# Tuning a Nanobody Against Ribosomal Protein bS6, One Step at a Time

The target is small ribosomal subunit protein bS6 from Chloroflexota, and the binder is a nanobody.

Target sequence: MKQYELVIVISPEVDQENSDKIINNLSTLVNSNEGTIEDWDRWGMRKLAYPINKFREGNYASSLINIDPAKVTTIEGNIRSNEDILRHLLTTKD

Starting nanobody, with residues counted straight along the chain: DVQLVESGGGLVQPGGSLRLSCAASESIFRRRSMAWYRQGPGEQRELVAVITALGIVEYADSVKGRFTISRDNAKNMVYLLMSNLRPEDTAVYYCNRINYEPWGQGTQVTVSS

Backbone model:
Amino acid sequence: MKQYELVIVISPEVDQENSDKIINNLSTLVNSNEGTIEDWDRWGMRKLAYPINKFREGNYASSLINIDPAKVTTIEGNIRSNEDILRHLLTTKD
Amino acid sequence: DVQLVESGGGLVQPGGSLRLSCAASESIFRRRSMAWYRQGPGEQRELVAVITALGIVEYADSVKGRFTISRDNAKNMVYLLMSNLRPEDTAVYYCNRINYEPWGQGTQVTVSS
Repeated sequence: MKQYELVIVISPEVDQENSDKIINNLSTLVNSNEGTIEDWDRWGMRKLAYPINKFREGNYASSLINIDPAKVTTIEGNIRSNEDILRHLLTTKD
Repeated sequence: DVQLVESGGGLVQPGGSLRLSCAASESIFRRRSMAWYRQGPGEQRELVAVITALGIVEYADSVKGRFTISRDNAKNMVYLLMSNLRPEDTAVYYCNRINYEPWGQGTQVTVSS
């Protein structure tokens, strides 16, 4: 088990209901891979340093995760397959 | 006990520096992203800087390069070092956990013209 911080940027075209689904699905994925995930911090709309898929802004959210490093690939694969997640960063302080 | 106490504001000349401090209860602070916001006269409160639980930082474009956010997890403290201050930085500065409703009193920063 190792502690990670996940930051995601959700497309500005996604409404609140679908943003909540994205976040809940990620939490479920972490839990189903025997990890734990804290409540999400929803930072709100922020400008991007450079456009992603023509978007110049996105909705930032972050959470703290504890999970086996061997399961990280599964988590990141799911994130990359979701077109509504413009960017993610998964990092640790070891 | 839910409590946010901002301090360190004051009157400074343009180009000056200030260091703001925020004391937060553990229940607000622990394992959460903390942020500094500011609200100028007649303006909406705006996000100035964010620091995540593991220390990832983000800044508003208007303060990038001049402001530095930091945290002390052992003391439940958040800091904002402001340098090269400008008159447009004049505002009440608030710290809080992201999307938390109760706000502290804030601390006034005034950059003299």

Nothing here was measured: the structures are computed models, and the effect of each mutation is inferred from how favorably a structure prediction model judges the interface.

## 1. Ile98 to Pro

Problem: Position 98 sits in the binder's CDR3. Would the Ile98 to Pro variant bind the target better or worse than the parent sequence, which here is the starting design?

Solution: Better, by prediction, so Pro98 is carried forward. Ile98 packs against the target's Asp41, Arg42 and Trp43. Pro98 keeps Asp41 and Trp43 but gives up Arg42, while the neighboring binder residue Asn99 adds a side-chain hydrogen bond to the backbone of Trp43. Proline is more rigid than isoleucine, which may help hold this loop in a useful shape.

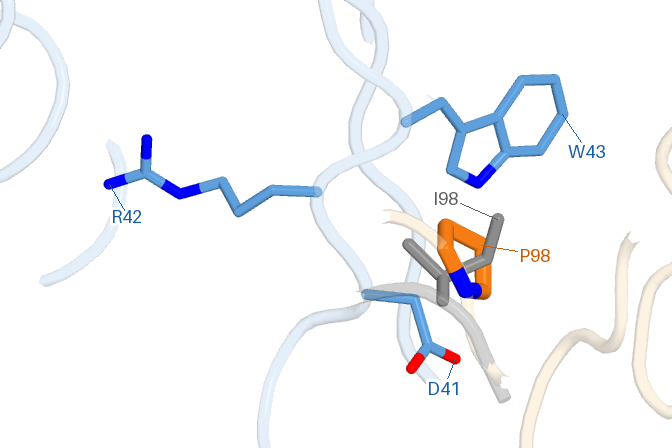
Ile98 to Pro, with the old side chain in gray, the new one in orange, and the target's Asp41, Arg42 and Trp43 in blue. Throughout, dashed lines are the polar contacts of just the one model drawn; the description keeps to bonds found in a majority of the models.

## 2. Arg32 to His, Thr52 to His and Glu58 to Trp

Problem: Arg32 is in CDR1; Thr52 and Glu58 are in CDR2. Determine whether predicted binding rises after all three mutations are made together.

Solution: No, it is predicted to fall sharply, and the parent sequence stays. In the parent, Arg32 forms a salt bridge with the target's Asp41, Thr52 hydrogen-bonds to Glu5 and packs on Glu5 and Trp43, and Glu58 packs on Trp43. The model no longer places the triple variant reliably, so there are no new contacts to read. Histidine usually carries less positive charge than arginine, and the other two replacements are bulky; either could contribute, but this step cannot separate them.

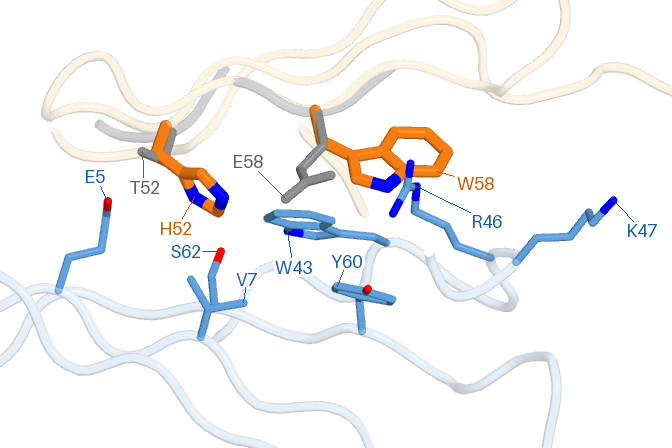
Thr52 to His and Glu58 to Trp, laid onto the parent's pose, near the target's Glu5, Val7, Trp43, Arg46, Lys47, Tyr60 and Ser62.

## 3. Pro98 to Tyr

Problem: This step returns to position 98 in CDR3. Classify the Pro98 to Tyr variant as affinity-enhancing, affinity-reducing or neutral toward the target.

Solution: Affinity-reducing, with a large predicted loss, so Pro98 stays. Pro98 packs on the target's Asp41 and Trp43. With tyrosine, the model finds no placement it trusts, and the fate of those contacts is unknown. Tyrosine is much larger than proline or the original isoleucine, so a lack of room is a plausible reason.

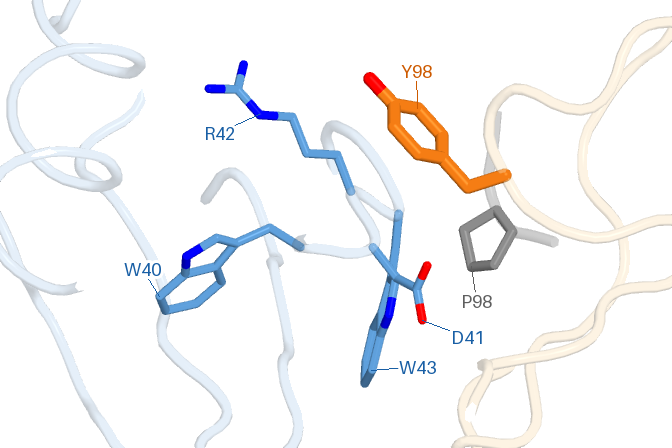
Pro98 to Tyr, with the target's Trp40, Asp41, Arg42 and Trp43.

## 4. Leu54 to Phe

Problem: Leu54 lies in CDR2. Is the Leu54 to Phe variant predicted to bind better or worse than the parent sequence?

Solution: Better, by prediction, and Phe54 joins the parent sequence. Leu54 packs on the target's Tyr4, Glu5, Leu64 and Lys93. Phe54 keeps all four and reaches Gln3, Thr91 and Thr92 as well. The hydrogen bond from the binder's backbone at this position to Glu5 also survives. Nearby, Ile56 loses its packing on Thr91. The larger nonpolar surface of phenylalanine probably accounts for the gain.

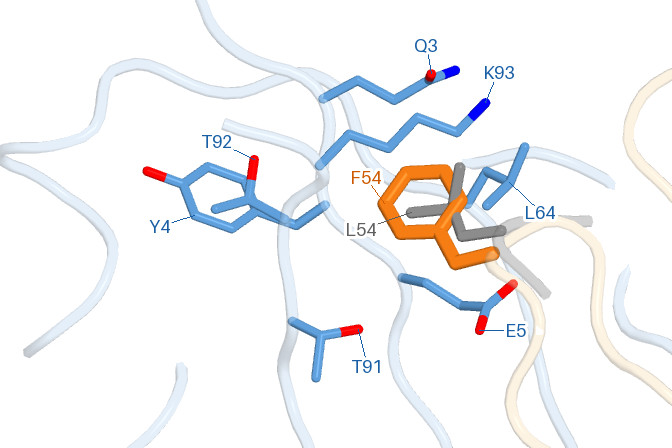
Leu54 to Phe, with the target's Gln3, Tyr4, Glu5, Leu64, Thr91, Thr92 and Lys93.

## 5. Phe54 to Asn

Problem: The same CDR2 position now receives a small polar residue. Determine whether predicted binding rises after Phe54 to Asn.

Solution: No, a steep fall is predicted, and Phe54 is kept. Of Phe54's seven packing partners on the target, Asn54 retains only Thr91, and the backbone hydrogen bond to Glu5 disappears. The whole pose shifts: the binder's Arg31 trades its salt bridge with Glu38 for contacts with Gln3, Arg32 pairs with Glu38 instead, and Ser33 loses its contacts with Asp41. Asparagine is probably too small and polar to replace the greasy contact that phenylalanine makes.

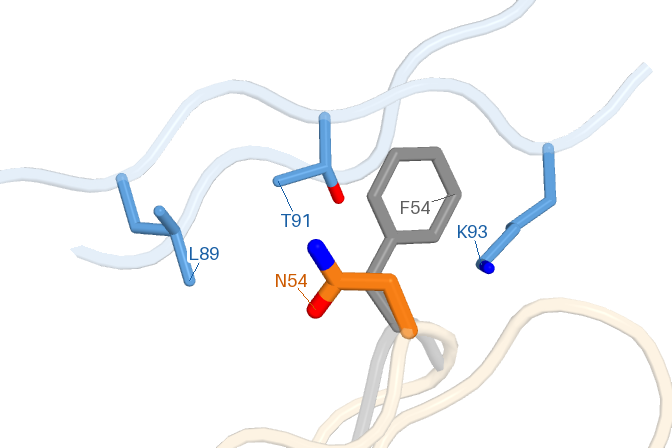
Phe54 to Asn, with the old binder laid onto the new pose, near the target's Leu89, Thr91 and Lys93.

## 6. Arg31 to Asn

Problem: Arg31 sits in CDR1. Classify the Arg31 to Asn variant as affinity-enhancing, affinity-reducing or neutral.

Solution: Neutral, by prediction; the parent sequence keeps Arg31. Arginine forms a salt bridge with the target's Glu38 and packs on Leu64. Asparagine, which has no charge, keeps only the Leu64 contact. Elsewhere, the binder's Asp61 loses a salt bridge with Lys47, and Pro98 loses its packing on Asp41. That so much can go at so little predicted cost suggests the Glu38 salt bridge contributes little here.

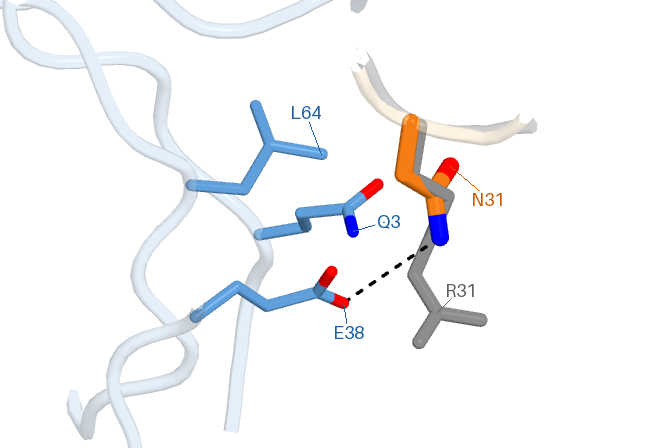
Arg31 to Asn, with the target's Gln3, Glu38 and Leu64.

## 7. Arg31 to Pro

Problem: The same CDR1 position is now given a proline. Does the Arg31 to Pro variant look like a better or a worse binder than the parent sequence?

Solution: Much worse, by prediction, so Arg31 remains. Yet the contacts resemble those of the asparagine variant: Pro31 still packs on the target's Leu64, the salt bridge with Glu38 is gone, and so is the one between the binder's Asp61 and Lys47. Lost contacts therefore don't explain the drop. Proline's rigid backbone may suit CDR1 poorly at this point.

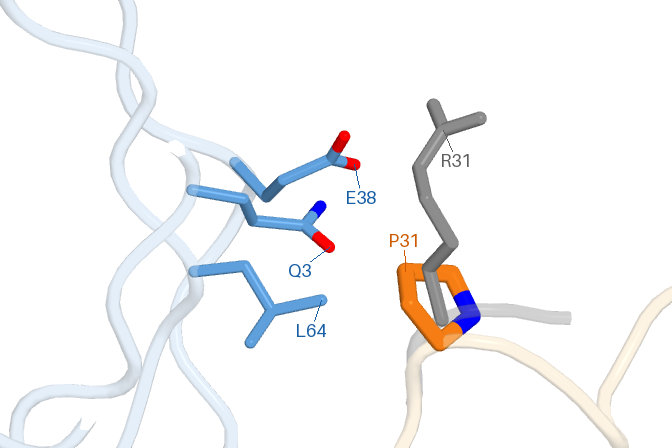
Arg31 to Pro, with the target's Gln3, Glu38 and Leu64.

## 8. Phe54 to Tyr

Problem: Tyrosine is phenylalanine plus a hydroxyl group. Determine whether that change at position 54 of CDR2 raises predicted binding.

Solution: No, binding is predicted to fall, and Phe54 stays. Tyr54 keeps its packing on the target's Tyr4, Glu5, Leu64, Thr91, Thr92 and Lys93, along with the backbone hydrogen bond to Glu5. At Gln3 it exchanges packing for a hydrogen bond. On paper that looks like a fair trade, so the contacts alone don't settle the matter. One possibility is that the polar hydroxyl is poorly suited to a largely nonpolar contact.

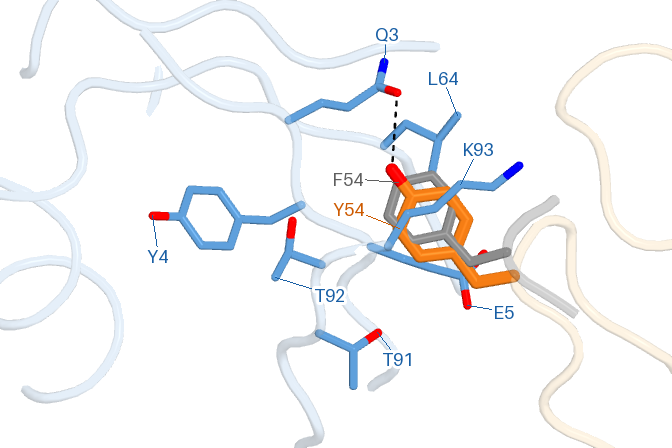
Phe54 to Tyr, with the target's Gln3, Tyr4, Glu5, Leu64, Thr91, Thr92 and Lys93.

## 9. Asn99 to Tyr

Problem: Asn99 is in CDR3, next to Pro98. Classify the Asn99 to Tyr variant as affinity-enhancing, affinity-reducing or neutral.

Solution: Affinity-reducing, by prediction, so Asn99 is retained. Its side chain hydrogen-bonds to the target's backbone at Arg42 and Trp43. Tyr99 makes neither bond and packs on Trp43 instead, while the binder's Arg32 gains a hydrogen bond to the backbone of Trp40. The new aromatic contact apparently doesn't repay the loss of asparagine's compact, polar grip on the loop.

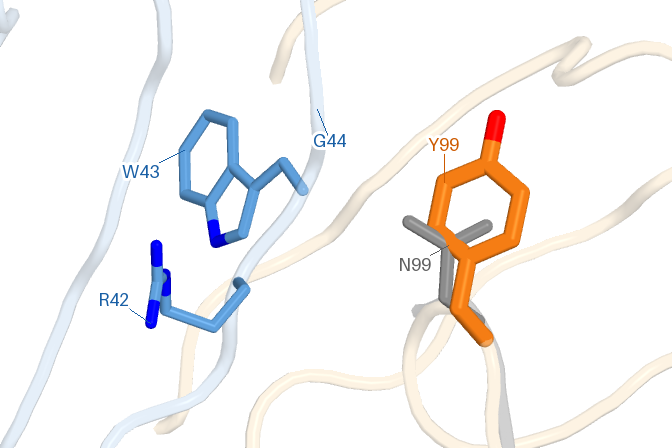
Asn99 to Tyr, with the target's Arg42, Trp43 and Gly44.

## 10. Arg32 to Ile

Problem: Arg32 is the second of two neighboring arginines in CDR1. Would swapping it for isoleucine give better or worse predicted binding than the parent sequence?

Solution: Worse, by prediction, and Arg32 stays. Its salt bridge with the target's Asp41 vanishes, and Ile32 makes only marginal contact there. The binder's Arg97 steps in with a salt bridge to Asp41, but this evidently isn't enough. The Asp61 to Lys47 salt bridge and Pro98's packing on Asp41 are lost too, though step 6 lost both without a predicted penalty. The likelier cause is the missing positive charge opposite Asp41.

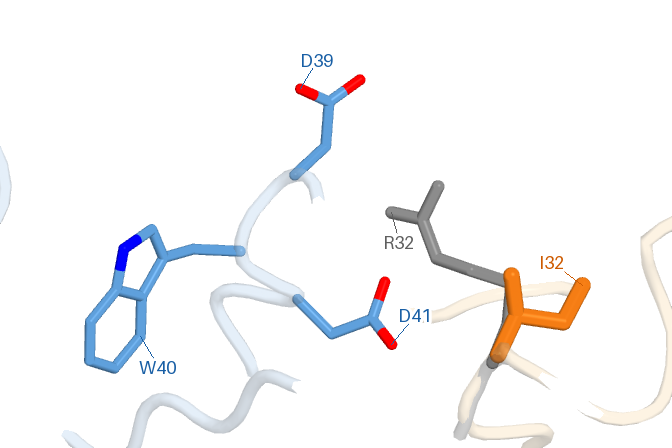
Arg32 to Ile, with the target's Asp39, Trp40 and Asp41.

## 11. Ser33 to Gln, Phe54 to His and Ile56 to Lys

Problem: Ser33 is in CDR1, and the other two positions are in CDR2. Determine whether predicted binding rises with all three mutations in place.

Solution: No, it drops steeply in the prediction, and none is kept. In the parent, Ser33 bonds to the target's Asp41 through its backbone and also hydrogen-bonds to Ser62, Phe54 covers its broad patch, and Ile56 packs on Leu89. The variant has no dependable modelled placement. All three replacements are more polar or larger than what they replace, and Lys56 would bring a charge to a nonpolar neighbor, but the blame can't be divided.

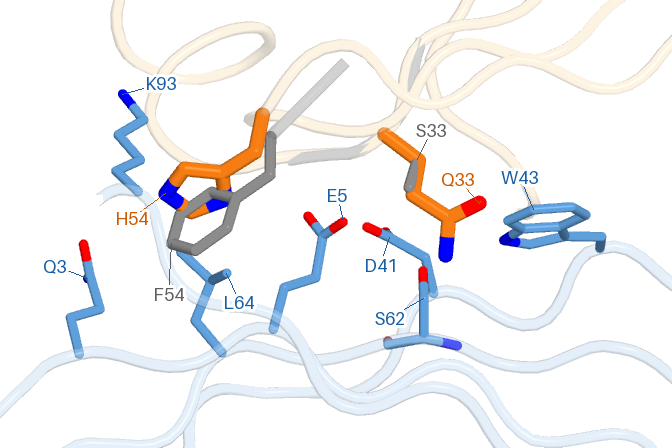
Ser33 to Gln and Phe54 to His, laid onto the parent's pose, near the target's Gln3, Glu5, Asp41, Trp43, Ser62, Leu64 and Lys93.

## 12. Ser33 to Tyr, Phe54 to Lys and Asn99 to Gln

Problem: This set touches CDR1, CDR2 and CDR3 at once. Classify the triple variant as affinity-enhancing, affinity-reducing or neutral.

Solution: Affinity-reducing, and strongly so by prediction; the parent sequence is unchanged. At stake are Ser33's bonds to the target's Asp41 and Ser62, Phe54's wide packing, and Asn99's hold on the backbone of Arg42 and Trp43. Again the model can't settle on a placement. Lys54 puts a positive charge close to the target's Lys93, a plausible source of trouble, though its share remains unknown.

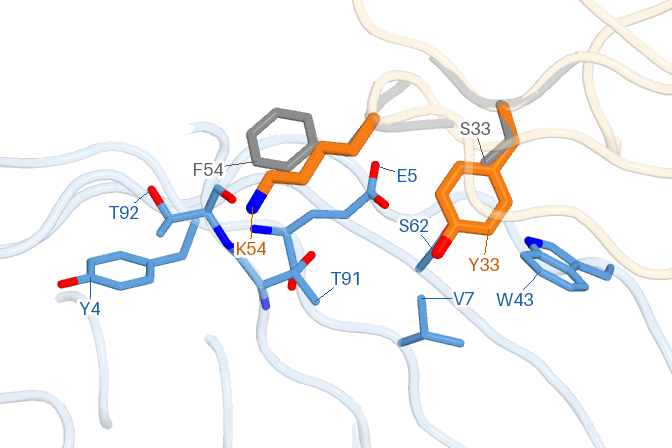
Ser33 to Tyr and Phe54 to Lys, laid onto the parent's pose, near the target's Tyr4, Glu5, Val7, Trp43, Ser62, Thr91 and Thr92.

## 13. Val50 to Thr, Ala53 to Thr and Pro98 to Arg

Problem: Val50 and Ala53 belong to CDR2, Pro98 to CDR3. Is this triple variant predicted to bind better or worse than the parent sequence?

Solution: Far worse, by prediction, so all three residues stay as they were. Val50 packs on the target's Trp43, Ala53 packs on Leu64 and bonds to Glu5 through its backbone, and Pro98 packs on Asp41 and Trp43. No trustworthy arrangement emerges for the variant. Arg98 is long and charged where tyrosine's bulk also fared badly, but the two threonines may matter as well.

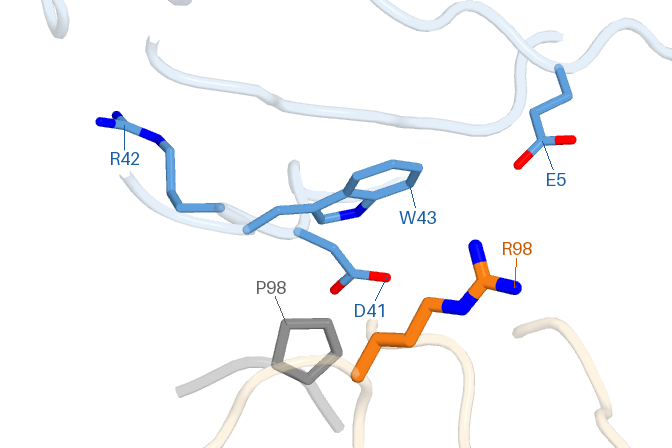
Pro98 to Arg, with the target's Glu5, Asp41, Arg42 and Trp43.

## 14. Ser33 to Ala, Thr52 to Ser and Ile56 to Leu

Problem: One CDR1 residue and two CDR2 residues change, each to something of similar or smaller size. Determine whether predicted binding rises.

Solution: Yes, it is predicted to rise, and all three mutations enter the parent sequence. Ala33 loses the hydrogen bond to the target's Ser62 but keeps the backbone bond to Asp41 and adds packing on Trp43. Ser52 still hydrogen-bonds to Glu5 and touches Trp43. Leu56 holds Leu89 and gains Val7. Pro98 no longer packs on Asp41. The added nonpolar contact may be what helps, but the credit belongs to the set.

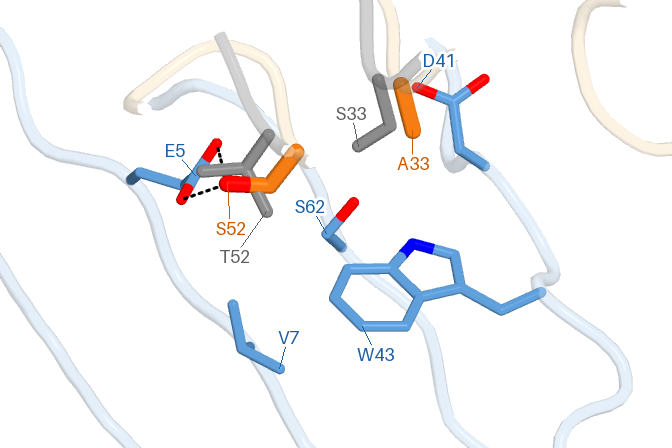
Ser33 to Ala and Thr52 to Ser, with the target's Glu5, Val7, Asp41, Trp43 and Ser62.

## 15. Val57 to Thr

Problem: Val57 is in CDR2, between two residues that touch the target. Classify the Val57 to Thr variant as affinity-enhancing, affinity-reducing or neutral.

Solution: Neutral, by prediction, and Val57 stays. Neither valine nor threonine makes a steady contact with the target. The two side chains are also similar in size, so a flat result is unsurprising.

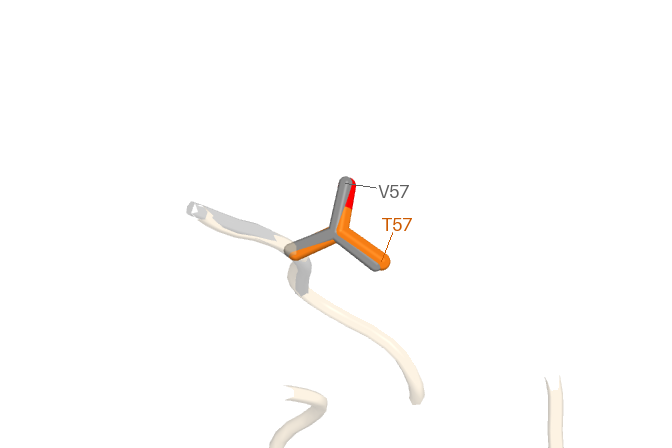
Val57 to Thr, with no target residue close enough to be drawn.

## 16. Arg31 to Gly

Problem: Position 31 in CDR1 now loses its side chain altogether. Would the Arg31 to Gly variant bind better or worse than the parent sequence?

Solution: Neither; the two are predicted to be about the same, and Arg31 stays. The salt bridge with the target's Glu38 goes, and Gly31 makes only faint contact with Asp41 and Leu64. As with asparagine, this suggests arginine's contacts here add little.

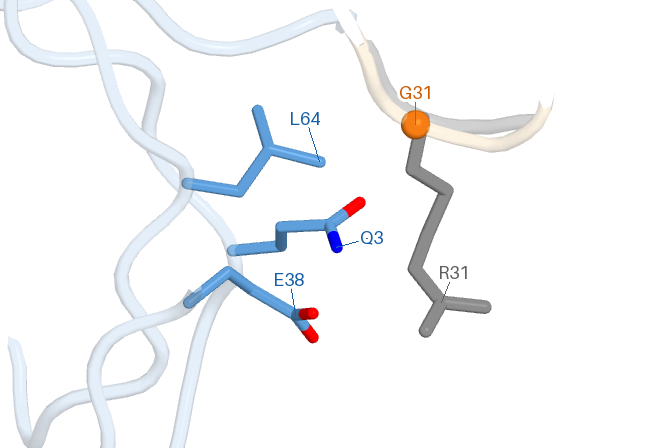
Arg31 to Gly, with the target's Gln3, Glu38 and Leu64.

## What bS6 wants from a binder

The best design overall is the parent sequence set in step 14, which carries Ala33, Ser52, Phe54, Leu56 and Pro98. It is predicted to bind far better than the starting nanobody, although the model is only moderately confident in its interface.

Best sequence: DVQLVESGGGLVQPGGSLRLSCAASESIFRRRAMAWYRQGPGEQRELVAVISAFGLVEYADSVKGRFTISRDNAKNMVYLLMSNLRPEDTAVYYCNRPNYEPWGQGTQVTVSS

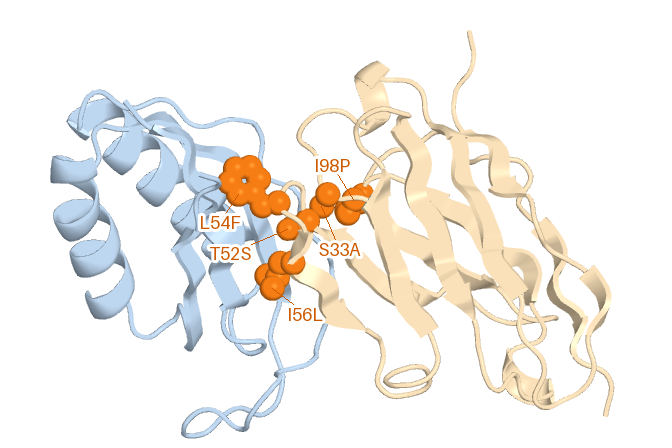
The whole final complex, with the target in pale blue, the binder in pale orange, and the side chains that differ from the start as orange spheres.

Position 54 is the clearest lesson. The predictions favor a large, purely nonpolar aromatic side chain against the target's Gln3, Tyr4, Leu64, Thr91 and Lys93. Phenylalanine beats leucine, tyrosine and asparagine there; histidine and lysine appear only in failed sets.

Around the target's Asp41 to Trp43 loop, three needs stand out. Position 32 favors arginine, whose positive charge faces Asp41. Position 99 favors asparagine, small and polar enough to bond to the loop's backbone. Position 98 favors compact proline; tyrosine there is predicted to be very costly, and arginine failed in company.

Alanine at 33, serine at 52 and leucine at 56 work as a set, so their separate merits are unknown. Larger residues at 33 and a lysine at 56 occur only in sets that collapsed, which is a caution rather than proof. The same doubt covers changes at 50, 53 and 58.

Position 31 tolerates asparagine or glycine but not proline, and position 57 accepts threonine, so both offer some freedom. Overall, the predictions favor filling the nonpolar patch, keeping the positive charge opposite Asp41, and avoiding bulk beside Trp43.